User: What is the target, and where does the antibody sit on it?

Reply: It is a bacterial toxin, or possibly one domain of it. The modelled site spans a helix, the loop and strand that follow it, and residues near both ends of the chain.

User: Here are the sequences, each numbered sequentially along its chain.

Target: MHEWDYAFDPNKNAWLIRERGVSFEQIIALIEDGYLIQVLEHHDRKRYPNQLLYEVDVNGYVYVVPVVRVDQTLFLKTIYPSRKATRNRMKGRTS

Starting antibody Fv: VH: EVQLVESGGGLVQPGGSLRLSCAASGYLIELEPVHWVRQAPGKGLEWVARVKGRSGSTSYNQKFKGRFTLSVDNSKNTAYLQMNSLRAEDTAVYYCARLPVPWWGQGTLVTVSS VL: DIQMTQSPSSLSASVGDRVTITCRSSQSLTSEFGYERLHWYQQKPGKAPKLLIYTASNLGSGVPSRFSGSGSGTDFTLTISSLQPEDFATYFCSQYPSETGTFGQGTKVEIK

What are the outcomes based on?

Reply: Every structure and effect here comes from computational prediction, with nothing measured. Each variant is built on the best design so far and compared with it.

User: What does heavy Pro33→Lys + Lys52→Phe + Val101→Leu do?

Reply: It is expected to help, and all three changes carry forward. In CDR-H1, Lys33 reaches target Glu3, where proline had no steady contact. Phe52 in CDR-H2 keeps target Glu3 and adds Trp4, while Leu101 in CDR-H3 keeps target Tyr35 and adds Met90. Greater hydrophobic coverage may explain the gain, but the pose also shifts and no single change can be credited.

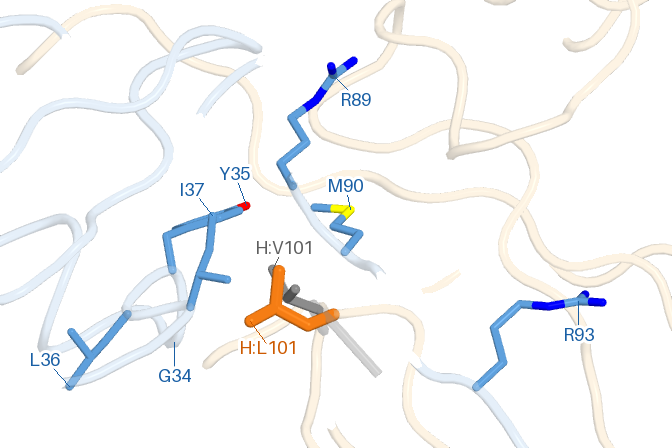
Heavy Val101→Leu near target Tyr35 and Met90, with the old side chain gray, the new one orange and target residues blue. These views use one predicted model apiece and draw its polar contacts as dashes; some don't hold up in repeat predictions, and the text doesn't count them.

User: And heavy Glu32→Ile + Lys33→Asn?

Reply: This pair is expected to hurt. Glu32 only grazes target Ile31, Gly34 and Leu36, and isoleucine finds no steady contact. The shorter, uncharged Asn33 loses target Glu3, which may be part of the cost.

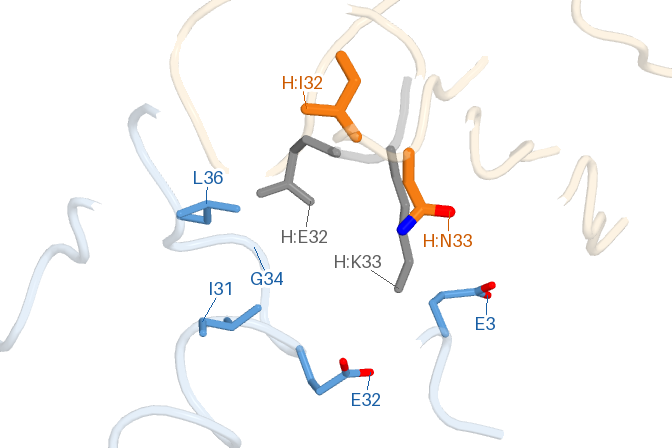
Heavy Glu32→Ile + Lys33→Asn, with target Glu3, Ile31, Gly34 and Leu36.

User: What about heavy Arg54→Leu in CDR-H2?

Reply: Little difference is expected, so arginine stays. Leucine gives up hydrogen bonds to target Gln72 and the Asp71 backbone but lies against Trp4 and Gln72, suggesting those bonds are dispensable.

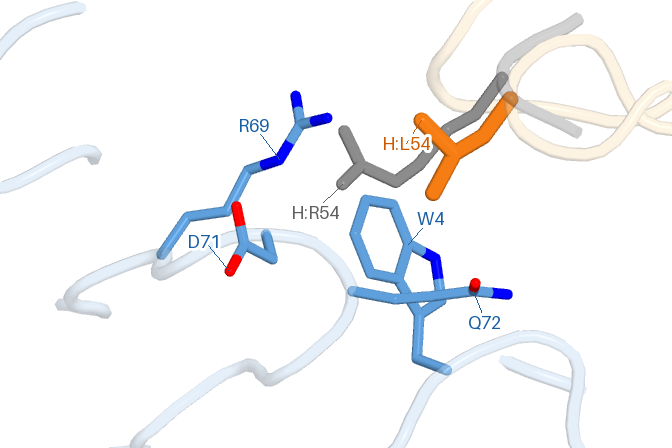
Heavy Arg54→Leu, with target Trp4, Asp71 and Gln72.

User: How does heavy Lys33→Thr + Leu101→Pro + Pro102→Asn fare?

Reply: It is expected to hurt badly. The changes replace residues touching target Glu3, Tyr35 and Met90, and moving a proline could reshape CDR-H3. No reliable pose emerges, so the cause is uncertain.

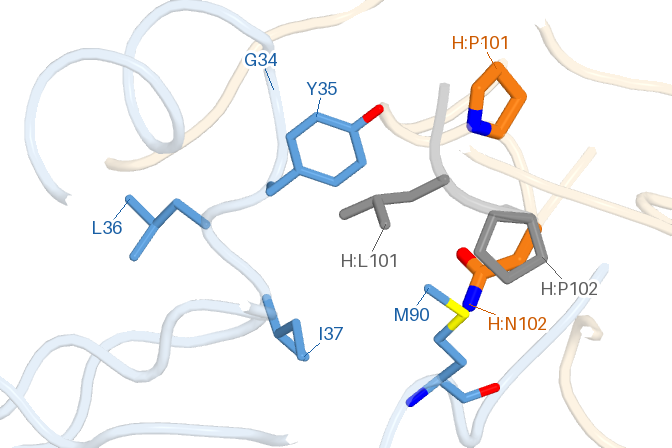
Heavy Leu101→Pro + Pro102→Asn laid onto the earlier pose, near target Tyr35 and Met90.

User: Heavy Leu101→Tyr + light Tyr35→Asp + light Arg37→His?

Reply: That is expected to hurt greatly, and its placement is uncertain. In CDR-L1, light Tyr35 hydrogen-bonds to target Asp33, and light Arg37 forms a salt bridge with it. Swapping both and introducing a negative charge could repel that aspartate, while heavy Tyr101 may crowd leucine's spot beside target Tyr35.

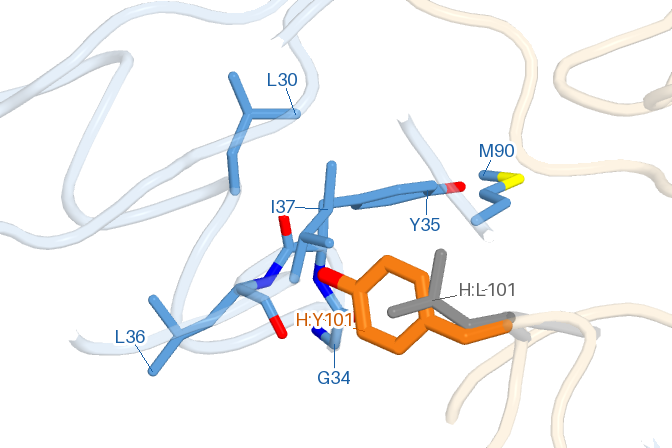
Heavy Leu101→Tyr laid onto the earlier pose, near target Tyr35, Ile37 and Met90.

User: What happens with heavy Ser57→Thr + heavy Arg98→Phe + light Tyr96→Gly?

Reply: Together they are expected to hurt. Phenylalanine in CDR-H3 cannot replace arginine's hydrogen bonds to the backbone of target Leu36 and Ile37, and glycine in CDR-L3 loses tyrosine's contact with target Asp33. Either loss could matter. Heavy position 57 just brushes target Glu3 both before and after.

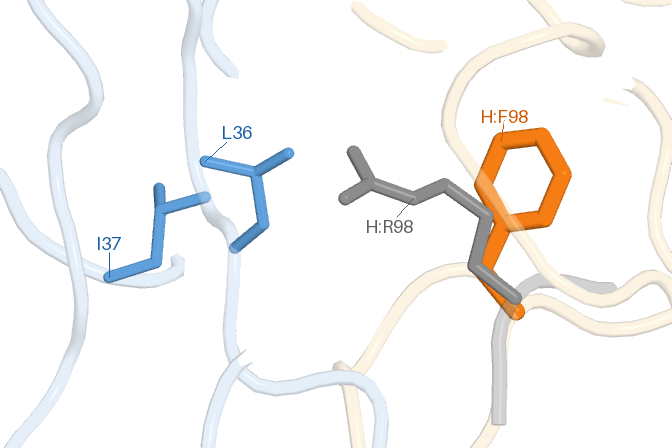
Heavy Arg98→Phe, with target Leu36 and Ile37.

User: And heavy Leu101→Phe + heavy Trp103→Gln + light Arg37→Tyr?

Reply: The set is expected to hurt severely. It removes the tryptophan lying against target Ile37 and Met90 through Gly92, the leucine on target Tyr35, and the salt bridge to target Asp33. Without a trustworthy pose, these effects cannot be separated.

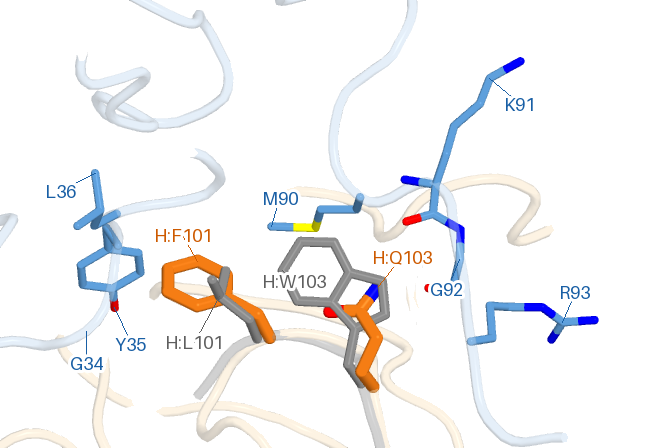
Heavy Leu101→Phe + Trp103→Gln laid onto the earlier pose, near target Tyr35, Met90 and Lys91.

User: What about heavy Leu31→Phe alone?

Reply: This CDR-H1 change is expected to help and is kept. Leucine rests on target Val39, whereas phenylalanine also reaches Leu52 and Arg69. The broader ring probably covers this largely hydrophobic strand surface more fully.

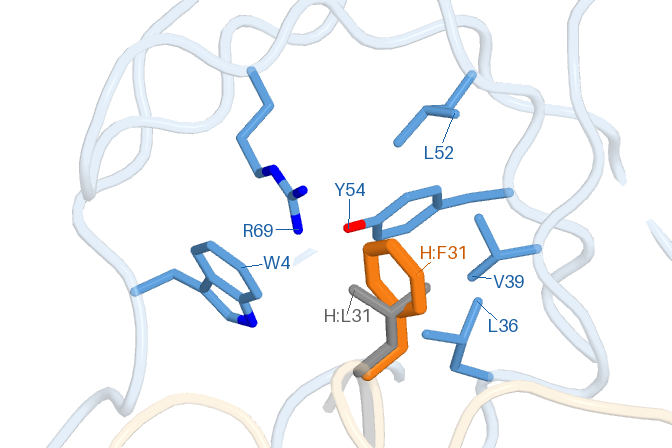
Heavy Leu31→Phe, with target Val39, Leu52 and Arg69.

User: Heavy Glu32→Phe + light Glu36→Asn?

Reply: The pair is expected to help, and both carry forward. Heavy Glu32 touches only target Leu36, but phenylalanine lies along Leu36, Ile37, Gln38 and Val39, a mostly nonpolar stretch. Light position 36 in CDR-L1 goes from no steady contact to grazing target Tyr35. The ring looks the likelier contributor, though the two arrive together.

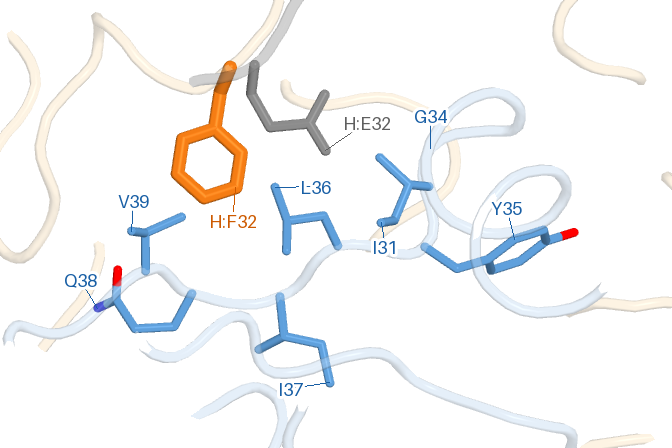
Heavy Glu32→Phe, with target Leu36, Ile37, Gln38 and Val39.

User: What does heavy Phe32→Leu do?

Reply: On its own, it is expected to hurt badly. Leucine makes no steady contact with the stretch that phenylalanine covers. Hydrophobicity alone seems insufficient, and the ring's reach and flat shape probably matter.

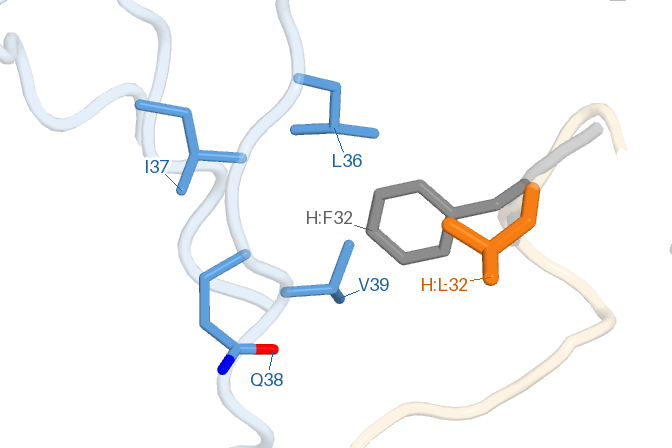
Heavy Phe32→Leu, with target Leu36 through Val39.

User: And heavy Phe32→Tyr + Lys33→Pro + Leu101→Ile?

Reply: This variant is expected to hurt a great deal. Tyr32 hydrogen-bonds to the backbone of target Ile37 and Gln38 but no longer lies against Gln38 or Val39. Pro33 loses target Glu3, and Ile101 keeps target Tyr35 while trading Ile37 for Arg89. The pose shifts too, so the hydroxyl cannot be singled out.

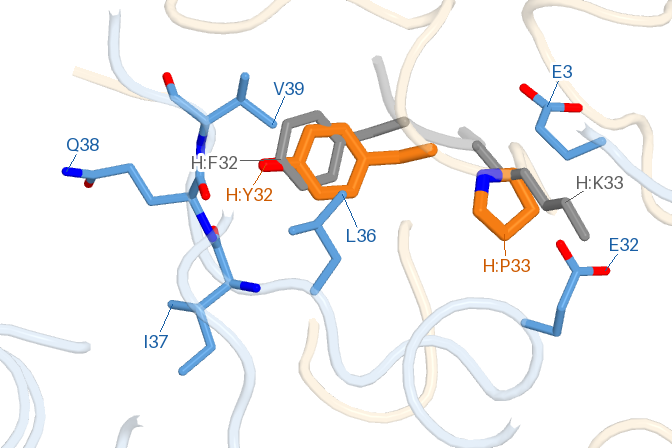
Heavy Phe32→Tyr + Lys33→Pro, with target Glu3 and Leu36 through Val39.

User: How about heavy Ile29→Phe + heavy Pro102→Gly + light Pro97→Ser?

Reply: These are expected to help, and all are kept. Their own contacts do not explain it: heavy position 29 has no steady contact either way, Gly102 loses target Met90 and Thr94, and light Ser97 in CDR-L3 only skims target Asp33. The loops may settle differently, since heavy Leu28 gains target Val39 and Glu41, and heavy Phe31 gains Trp4.

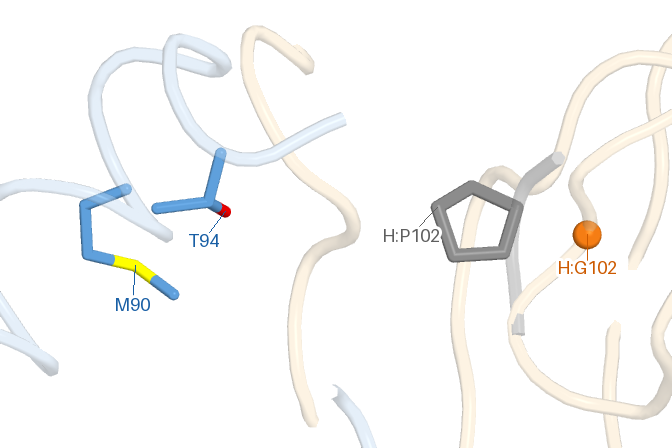
Heavy Pro102→Gly, with target Met90 and Thr94.

User: Heavy Tyr27→Asn + light Tyr35→Phe + light Arg37→Leu?

Reply: The combination is expected to hurt greatly. Light Phe35 keeps only target Leu30 and, lacking a hydroxyl, loses hydrogen bonds to Asp33 and the Ala29 backbone. Light Leu37 trades the Asp33 salt bridge for contact with target Tyr35, and heavy Asn27 loses a faint touch on Gln38. Leaving nonpolar groups beside target Asp33 may be costly.

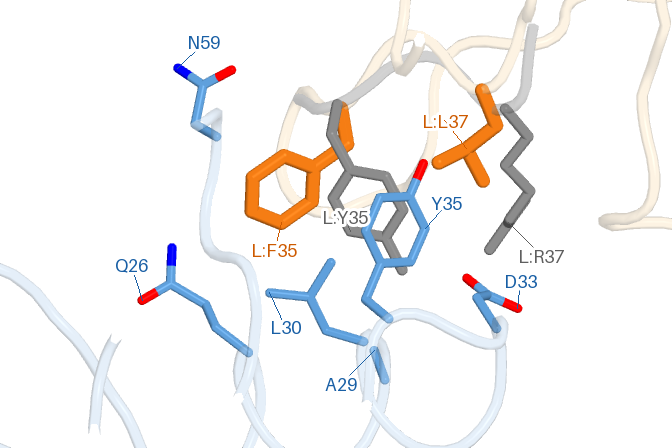
Light Tyr35→Phe + Arg37→Leu, with target Ala29, Leu30, Asp33 and Tyr35.

User: What about light Arg37→His + Tyr54→Met?

Reply: No real difference is expected, so neither is kept. Histidine gives up the salt bridge but touches and hydrogen-bonds to target Tyr35. Framework Met54 loses a hydrogen bond to target Asp57 while lying against both it and Tyr35. Light Tyr35 also loses its hydrogen bonds, so these polar links appear replaceable, perhaps because new contacts compensate.

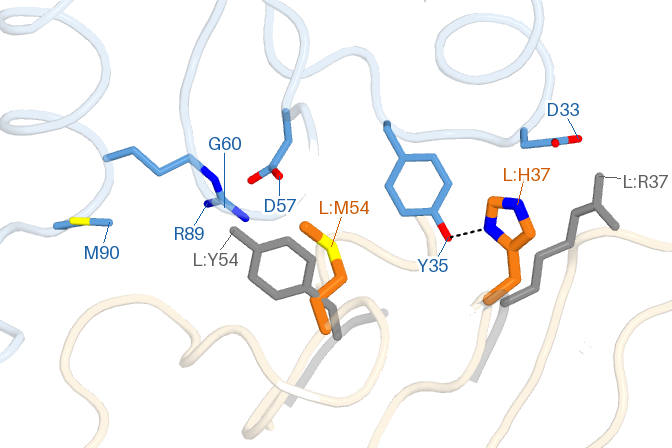
Light Arg37→His + Tyr54→Met, with target Asp33, Tyr35 and Asp57.

User: And heavy Trp103→Tyr?

Reply: It is expected to be about neutral, and tryptophan stays. The smaller ring loses target Ile37 and Ser95, suggesting that those contacts contribute little in this design.

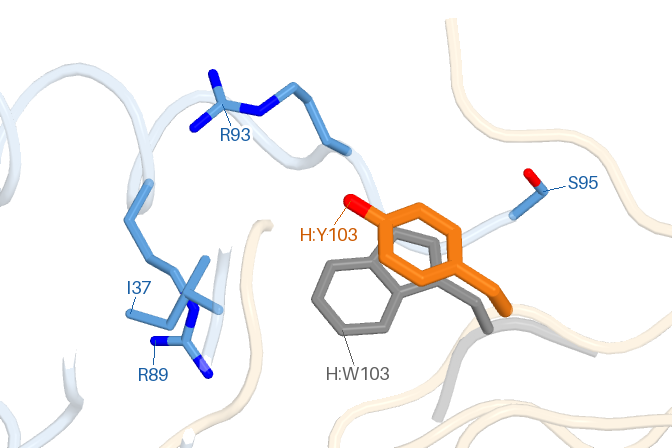
Heavy Trp103→Tyr, with target Ile37 and Ser95.

User: Which design comes out best overall?

Reply: The one with heavy Phe29, Phe31, Phe32, Lys33, Phe52, Leu101 and Gly102, plus light Asn36 and Ser97. It is predicted to be far better than the start, with a confidently modelled interface.

Its sequence is: VH: EVQLVESGGGLVQPGGSLRLSCAASGYLFEFFKVHWVRQAPGKGLEWVARVFGRSGSTSYNQKFKGRFTLSVDNSKNTAYLQMNSLRAEDTAVYYCARLPLGWWGQGTLVTVSS VL: DIQMTQSPSSLSASVGDRVTITCRSSQSLTSEFGYNRLHWYQQKPGKAPKLLIYTASNLGSGVPSRFSGSGSGTDFTLTISSLQPEDFATYFCSQYSSETGTFGQGTKVEIK

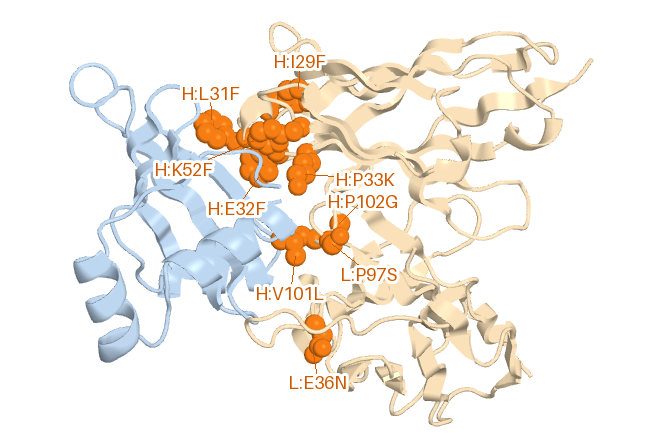
The final complex, with the target pale blue, the binder pale orange and side chains that differ from the start as orange spheres.

User: What does this target want from a binder?

Reply: The predictions most clearly favor phenylalanine at heavy 31 and 32, covering target Leu36 through Val39 and nearby Trp4, Leu52 and Tyr54. Leucine does worse at both positions, especially 32.

With less certainty, because these positions only change in groups, they favor heavy Lys33 and Phe52 around target Glu3 and Trp4, heavy Leu101 against target Tyr35, and a hydrogen-bond donor such as heavy Arg98 at the target Ile37 backbone. Around target Asp33, they favor light Tyr35 and a polar or positive residue at light 37, and suggest avoiding an acidic or wholly nonpolar pair there. Heavy 54 tolerates leucine, and heavy 103 tolerates tyrosine.